# Minibinder mutations against a Xylariales DUF1772 protein

The target is a DUF1772 domain-containing protein from Xylariales.

Target sequence: MASGAFLDPLTLLRVAPLVTSTASLVIATDSHIFLSSLISLRQQRAKVNELAPRYFEAFFWKGLPEVLVTFGLSIAFGLTNTYSKPTAASWAWYAGGSALSLVHFAFVPKIMWRVKDAIEAKAEPNGEASEAIGRWLGVHYVRMALSDFPAWTCFLVAALKALKSV

Starting binder: MIKKVLKERRKRTPEFRRIRRILRRIERRLENSEDKNSEKTKKKLEIVRKMLFPLKFMEIGYFFVTDVLLLILILIKIILR

The two are predicted to dock like this:
Amino acid sequence: MASGAFLDPLTLLRVAPLVTSTASLVIATDSHIFLSSLISLRQQRAKVNELAPRYFEAFFWKGLPEVLVTFGLSIAFGLTNTYSKPTAASWAWYAGGSALSLVHFAFVPKIMWRVKDAIEAKAEPNGEASEAIGRWLGVHYVRMALSDFPAWTCFLVAALKALKSV
Amino acid sequence: MIKKVLKERRKRTPEFRRIRRILRRIERRLENSEDKNSEKTKKKLEIVRKMLFPLKFMEIGYFFVTDVLLLILILIKIILR
Repeated sequence: MASGAFLDPLTLLRVAPLVTSTASLVIATDSHIFLSSLISLRQQRAKVNELAPRYFEAFFWKGLPEVLVTFGLSIAFGLTNTYSKPTAASWAWYAGGSALSLVHFAFVPKIMWRVKDAIEAKAEPNGEASEAIGRWLGVHYVRMALSDFPAWTCFLVAALKALKSV
Repeated sequence: MIKKVLKERRKRTPEFRRIRRILRRIERRLENSEDKNSEKTKKKLEIVRKMLFPLKFMEIGYFFVTDVLLLILILIKIILR
């Protein structure tokens, strides 16, 4: 269709995992920024340790749907593109992006205990809530480096190659 | 195949709830027992609590995987015919 108002559904499918993985990457980096900023408040460390376990609990359960929706869409769109009419140039990039998105969830056995430690930390001035969140941030950072960013890169390359062959 | 995935999900939901309910009942019984401070009771309580936390993630993971599968099937049907 030559109308400027609506894109071809197949063209939208080619770009869709890039769009959803961009959203998931922003969510991941913002999560890191907000939590690292919270635990970096040295002059307010006593107050941070008092509130952080309840704050992290709220953050995690409110944020989990965002992660599941954006990664679920990225994986679904990525795998659908892999099985559709792929060119040799773009096929591997969609498959790689999908696999790297799945790596995000390979961290669950390790990161879930960091979540538990942060939520169950004692909410007291001399408690270990800031340290527990710091350990979560460490695992999250490695997860972003090995999964979130590389998956986004793969979907970017895949979309560029798919659209170039038009 | 979409109906099949939805039927299996409906079947599994009560199973996850039942297992959690049993473990929480055991947890409460151990917390309220006369020998709750014994080393044996504390070890049992630790085991039960260690089982409860991953069970929640297993339930979430199951529904996530089936949701992704449903999305792929819908995308194939609507966009790829």

All structures here are computer models, and each effect on binding is predicted from the modelled interface rather than measured.

## 1. F57W/I60L/L71I

With the starting binder as the template, F57W/I60L/L71I is predicted to be severely damaging. In the template, all three positions lie on the binder's second helix, which forms the interface. Phe57 rests against target Phe60 and Met112, Ile60 against target Trp61, and Leu71 against target Ala76.

The mutant cannot be placed reliably on the target, so its contacts are unknown. All three replacements are hydrophobic, which suggests that shape matters too: tryptophan needs more room than phenylalanine, and leucine and isoleucine branch at different carbons. The template is unchanged.

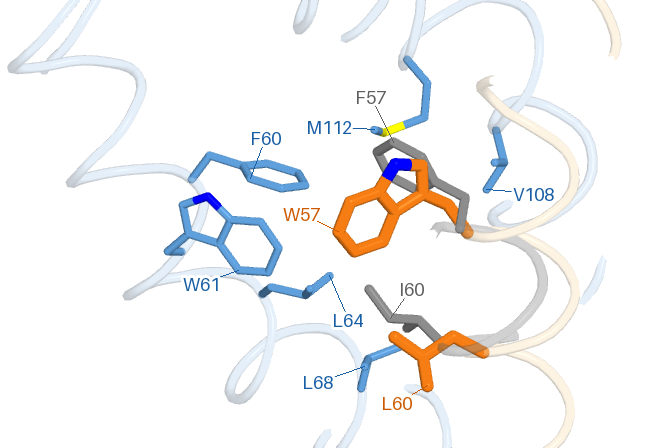
F57W and I60L near target Phe60, Trp61 and Met112, with old side chains in gray, new ones in orange and target residues in blue. Each close-up shows one of several predicted models, with close polar atoms joined by dashes; a bond that most other predictions lack is treated as absent in the text.

## 2. F53W

The single mutation F53W is predicted to be advantageous. Binder Phe53 touches target Met112 and Lys116. Trp53 keeps both, extends to target Trp61, Trp113 and Val115, and forms a hydrogen bond with the backbone of Met112. Elsewhere, binder Phe57 picks up target Val108, and binder Ile79 picks up target Leu13.

The indole probably suits this site because it covers more nonpolar surface and carries an NH donor that phenylalanine lacks. This mutant becomes the template.

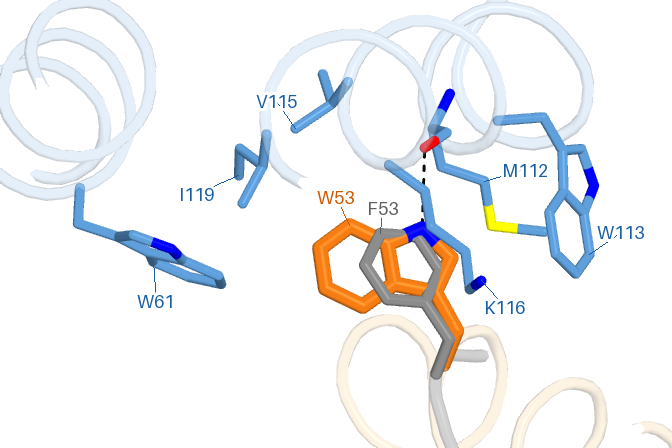
F53W among target Trp61, Met112, Trp113, Val115 and Lys116.

## 3. W53D/P54Q/F64V

For W53D/P54Q/F64V, the predicted effect is very harmful. Besides removing the binder's new tryptophan, it replaces Pro54, which lies against target Met112 and Trp113, and Phe64, which spans target Leu68, Gly72 and Phe105.

No dependable binding arrangement emerges. Two large rings give way to short side chains, and one of these brings a charge to a largely nonpolar patch. Lost hydrophobic burial is a likely cause, although the three effects cannot be separated. The F53W template stays.

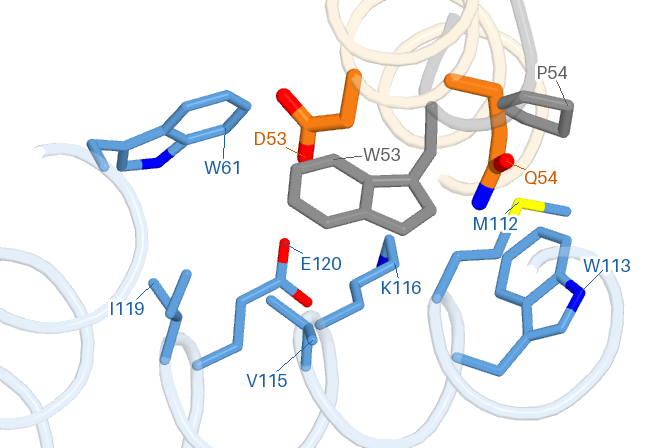
W53D and P54Q, with the mutant overlaid on the template's pose, near target Met112, Trp113 and Lys116.

## 4. P54A/F57Y/F64V

P54A/F57Y/F64V is predicted to be highly damaging, and the mutations are dropped. In the template, binder Pro54 meets target Met112 and Trp113, while binder Phe57 sits among target Phe60, Val108 and Met112.

The model leaves the mutant's position uncertain. Tyrosine at 57 would bring a hydroxyl into greasy surroundings, and valine at 64 may be too short to bridge target Leu68 and Phe105. F64V is shared with mutant 3, which makes it a suspect, but it is never tested alone.

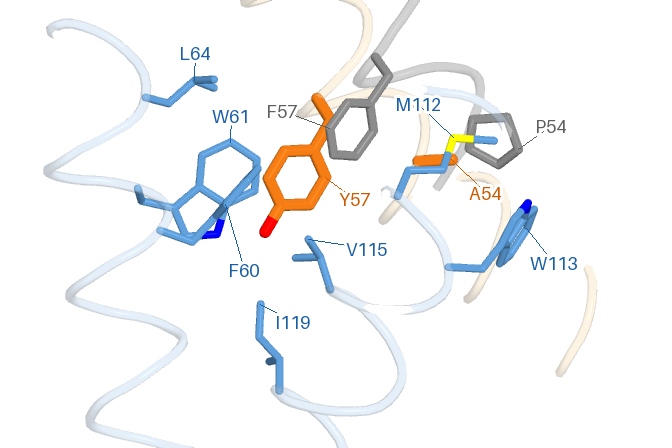
F57Y and P54A, with the mutant overlaid on the template's pose, near target Phe60, Met112 and Trp113.

## 5. W53F/I72V/I76K

Combining W53F/I72V/I76K is predicted to be harmful. Binder Phe53 touches target Met112, Trp113 and Lys116, but gives up Trp61, Val115 and the backbone hydrogen bond. Binder Val72 keeps the isoleucine's contacts with target Ala76 and Leu79. Binder Ile76 lies against target Tyr83, whereas Lys76 only grazes target Thr80.

Reversing F53W probably explains part of the decline, given mutant 2, and the lost tyrosine contact may add to it. The template keeps Trp53.

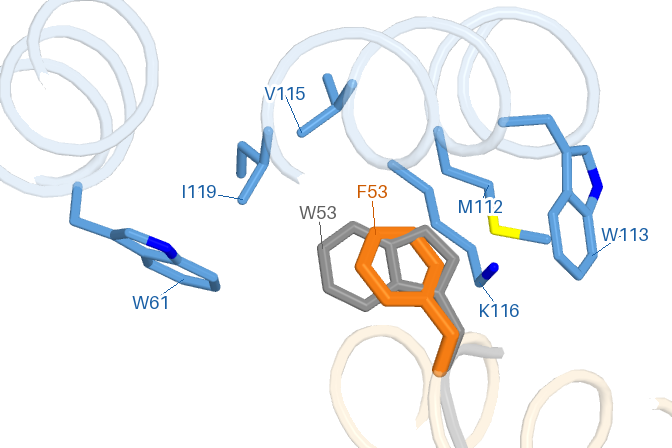
W53F beside target Trp61, Met112, Trp113, Val115 and Lys116.

## 6. R49D

R49D is predicted to be tolerated, with essentially no change in binding. Binder Arg49 sits at the edge of the interface, just brushing target Lys116. Asp49 forms a salt bridge with that lysine but also comes close to the negative charge of target Glu120. The attraction and repulsion may cancel, and the mutation is not carried forward.

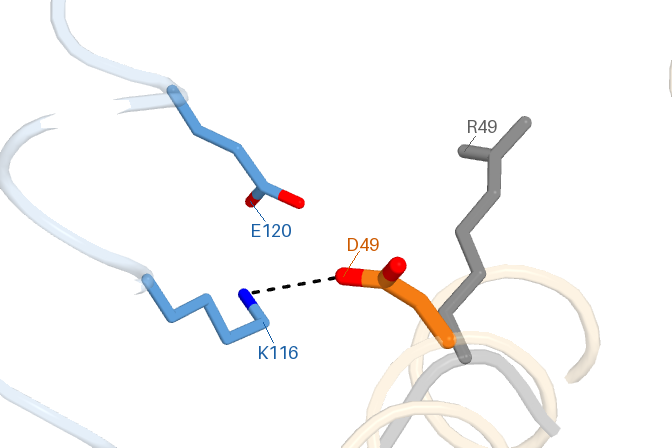
R49D next to target Lys116 and Glu120.

## 7. R49F/I60P/I79M

The prediction for R49F/I60P/I79M is that it is severely harmful. In the template, binder Arg49 is marginal to the interface, Ile60 contacts target Trp61, and Ile79 contacts target Pro9 and Leu13.

The mutant has no well-defined placement. I60P is the most plausible cause, because a proline in mid-helix removes a backbone hydrogen bond and can kink the binding surface. The other two mutations may contribute, and none is kept.

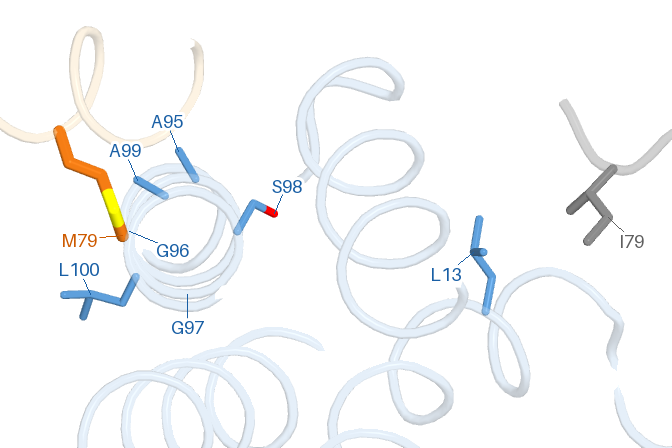
I79M, with the mutant overlaid on the template's pose, near target Leu13 and the stretch from Ala95 to Leu100.

## 8. V68N

On its own, V68N is predicted to be strongly damaging. Binder Val68 fits against target Gly72, Ile75 and Ala76. Asn68 still touches Gly72 and hydrogen-bonds to its backbone, but loses the other two. Farther away, binder Trp53 trades target Trp61 and Met112, including its backbone hydrogen bond, for Ile119 and a hydrogen bond to Glu120.

Burying an amide means stripping away its water, and the bond to Gly72 apparently does not repay that cost or the lost nonpolar contact. Val68 stays in the template.

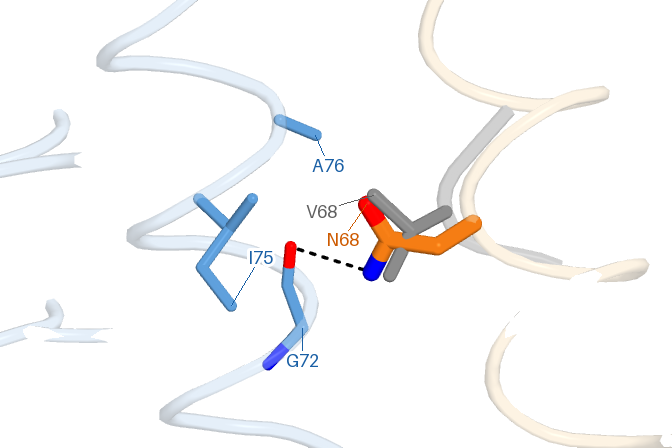
V68N facing target Gly72, Ile75 and Ala76.

## 9. F64L/L75M/I79V

A very harmful effect is predicted for F64L/L75M/I79V. Binder Leu64 keeps target Leu68 and Phe105 but no longer covers Gly72. Binder Met75 keeps target Phe77 and Thr80 but loses Ala76, and binder Val79 keeps target Pro9 but loses Leu13. Binder Ile60 also moves from target Trp61 to Leu68.

Each swap is conservative, yet each gives up a contact, and the losses probably add up to a looser fit. A flat ring may be especially useful over a glycine, which has no side chain to fill the space. The template is retained.

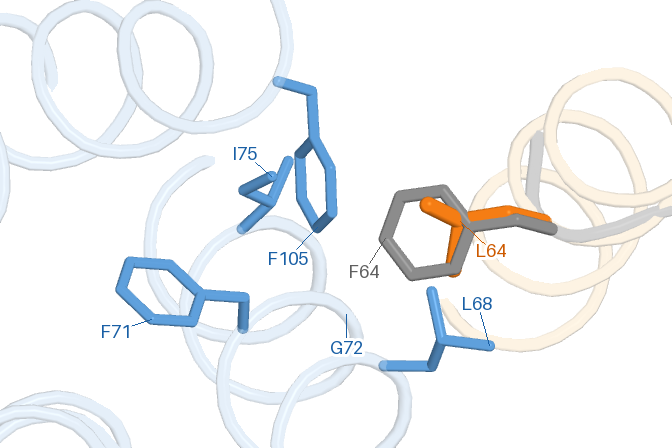
F64L near target Leu68, Gly72 and Phe105.

## 10. F64H/I76E/L80V

F64H/I76E/L80V is predicted to be extremely damaging and is set aside. In the template, binder Phe64 covers the patch around target Gly72, binder Ile76 meets target Tyr83, and binder Leu80 touches target Thr80, Tyr83 and Ser84.

The mutant's binding mode is unresolved. Histidine keeps a ring at 64, but a smaller and more polar one, while the other mutations add a charge and remove bulk near target Tyr83. This may weaken the middle and the end of the helix at once.

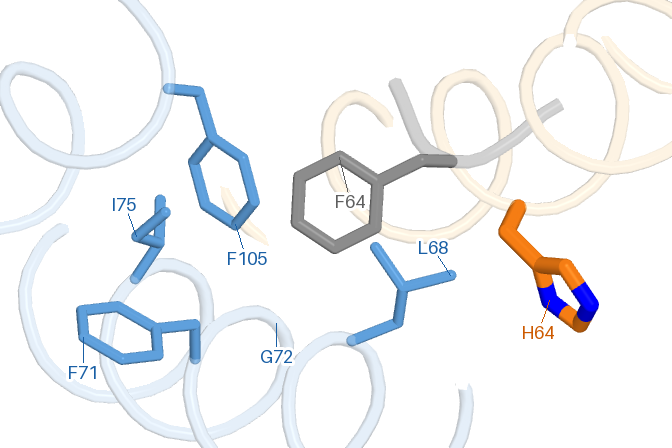
F64H, with the mutant overlaid on the template's pose, near target Leu68, Gly72 and Phe105.

## 11. T13A/K50D/G61M

Together, T13A/K50D/G61M are predicted to be helpful. Binder position 13, on the first helix, has no lasting target contact as either residue. Binder Lys50 only skims target Trp113, whereas Asp50 forms a salt bridge with target Lys116. Binder Gly61 has no steady partner, but Met61 reaches target Phe105. Binder Ile60 also gains target Leu64.

Unlike Asp49 in mutant 6, Asp50 shows no close approach to target Glu120. Methionine adds nonpolar surface and favors a helix more than glycine does. Either could explain the gain, as neither is tested alone.

Binder Trp53 meanwhile leaves target Met112 and Trp113 for Ile119, and its hydrogen bond switches to Glu120. A similar shift occurs in mutant 8, so the shift alone does not predict the outcome. All three mutations enter the template.

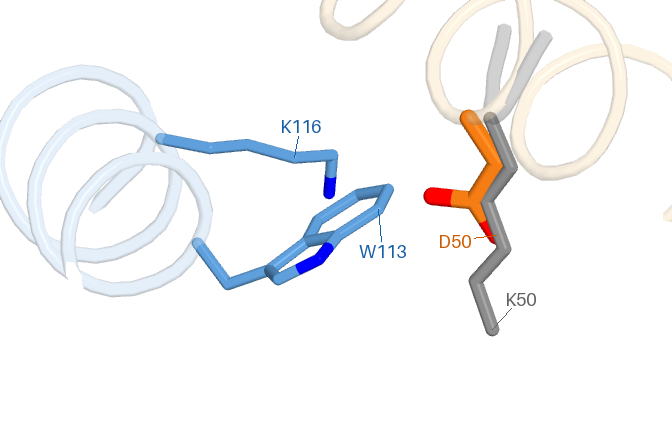
K50D beside target Trp113 and Lys116.

## 12. I78T

I78T is predicted to be harmless, with no real gain either. Although position 78 is on the binder's interface helix, neither isoleucine nor threonine makes steady contact with the target, which probably explains why a polar group is accepted here. The template keeps Ile78.

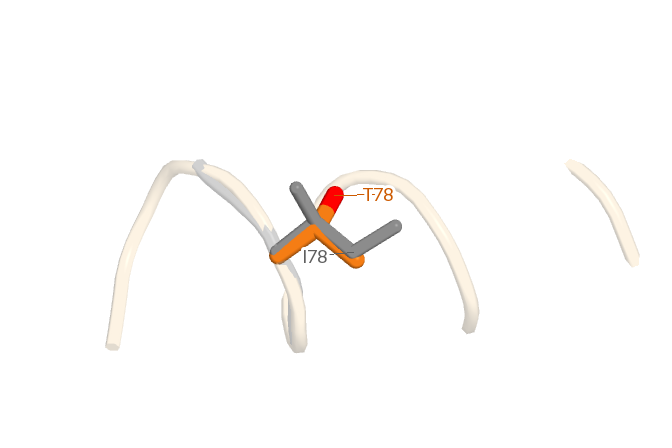
I78T, with no target residue close enough to be drawn.

## 13. R49M/P54F/I76E

The triple mutant R49M/P54F/I76E is predicted to be very damaging. In the template, binder Arg49 lightly touches target Lys116 and Glu120, Pro54 adjoins target Met112 and Trp113, and Ile76 adjoins target Tyr83.

The modelled complex is too uncertain to give new contacts. Phenylalanine may be too bulky at 54, and glutamate is a poor substitute for a nonpolar contact at 76. Every mutant with a charge at 76 has fared worse, though always alongside other mutations. The template is unchanged.

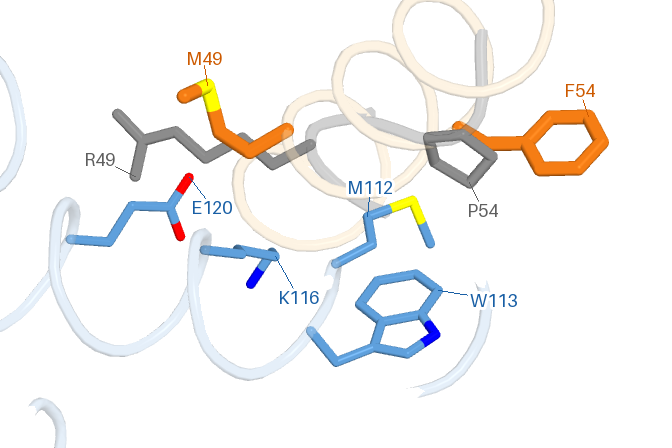
P54F and R49M, with the mutant overlaid on the template's pose, near target Met112, Trp113, Lys116 and Glu120.

## 14. R81N

R81N is predicted to be tolerated, leaving binding about where it was. This is the binder's last residue, just beyond the helix, and it has no persistent target contact before or after. Its charge appears to matter little, and the mutation is not adopted.

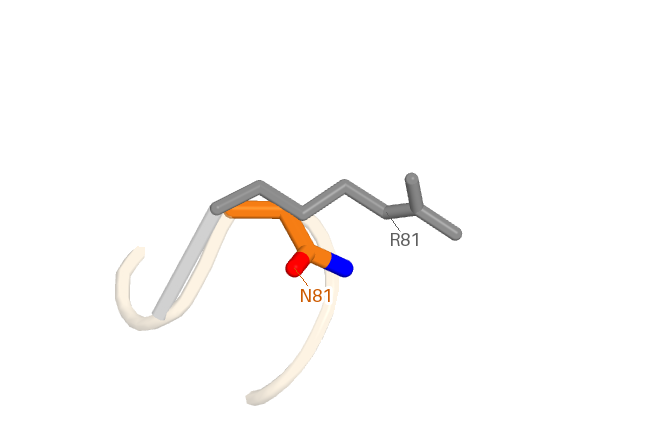
R81N, with no target residue within drawing range.

## 15. P54A/I72T/L80F

The set P54A/I72T/L80F is predicted to be advantageous. Binder Phe80 keeps the leucine's contacts with target Tyr83 and Ser84, lets go of target Thr80, and reaches target Leu10 and Leu13. The other two positions loosen: binder Ala54 only grazes target Met112 and Trp113, and binder Thr72 only grazes target Ala76, Leu79 and Thr80.

Elsewhere, binder Lys56 gains target Trp61, and binder Met61 gains target Val108. Binder Val68 loses target Ala76, and binder Ile79 loses target Pro9.

The larger ring at 80 plausibly anchors the end of the helix, and replacing proline may make the helix more regular, but no mutant isolates either effect. Since P54A is accepted here, it is a less likely culprit in mutant 4. This mutant becomes the template.

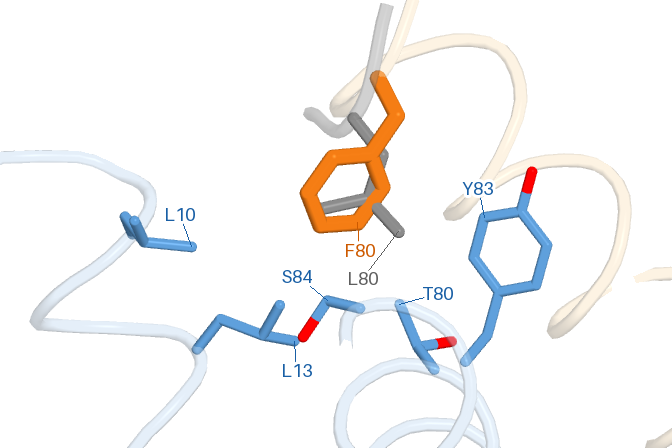
L80F among target Leu10, Leu13, Thr80, Tyr83 and Ser84.

## 16. K4A/Y62F/T66I

K4A/Y62F/T66I is predicted to be harmless, with little net effect. Position 4 is on the binder's first helix and positions 62 and 66 are on its second, and none engages the target steadily before or after mutation. Binder Phe64 picks up target Ile75 without an evident benefit. Extra hydrophobicity away from the interface seems to offer nothing, and the template stands.

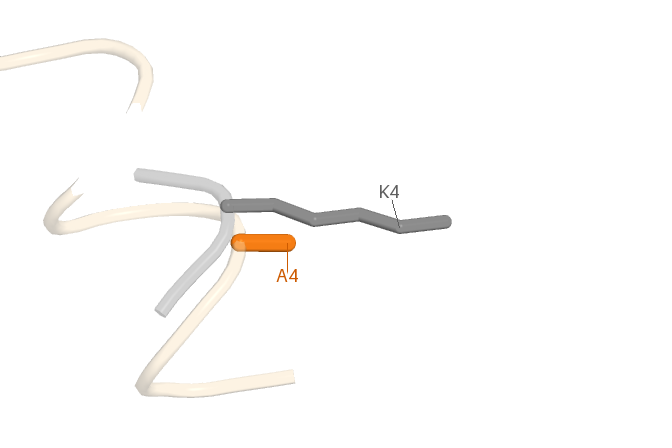
K4A, with no target residue near enough to show.

## Final design

The best design is mutant 15, which carries T13A/K50D/F53W/P54A/G61M/I72T/L80F. It is predicted to bind far better than the starting binder, and its interface is modelled with confidence.

Final binder: MIKKVLKERRKRAPEFRRIRRILRRIERRLENSEDKNSEKTKKKLEIVRDMLWALKFMEIMYFFVTDVLLLTLILIKIIFR

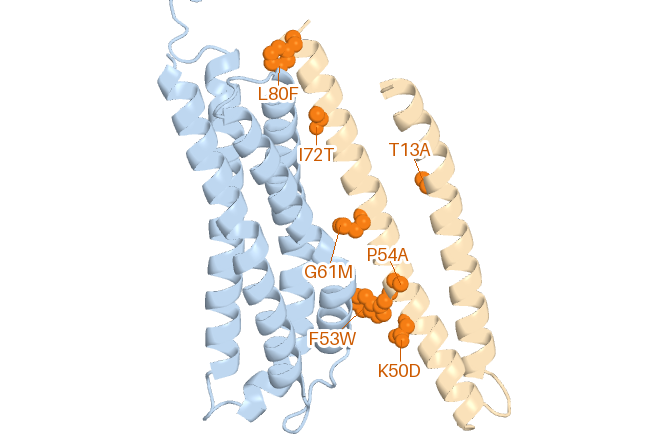
The whole final complex, with the target in pale blue, the binder in pale orange and side chains that differ from the start as orange spheres.

## What the target wants

The predictions favor one long, mostly hydrophobic helix face with aromatic residues spaced along it. At one end, binder Trp53 lies against target Val115 and Lys116 and hydrogen-bonds to Glu120. It is the only gain traced to a single mutation. Nearby, an acid at binder position 50 pairs with target Lys116, while one at 49 brings no net benefit.

In the middle, the favored binder residues are Phe57 against target Phe60, Val108 and Met112, Ile60 against target Trp61 and Leu64, and Met61 against target Phe105 and Val108. Binder Phe64 and the small, nonpolar Val68 cover the surface around target Gly72. Toward the C-terminus, the binder's aliphatic Leu71, Leu75, Ile76 and Ile79 continue the stripe, and its Phe80 sits among target Leu10, Leu13, Tyr83 and Ser84.

The clearest thing to avoid is a polar side chain such as asparagine at binder position 68. On weaker evidence from combined mutations, the predictions also disfavor smaller residues at 64, larger rings at 57, bulk at 54, proline at 60 and charge at 76. Binder positions 4, 62, 66, 78 and 81 accept the substitutions tried, with little predicted effect on binding.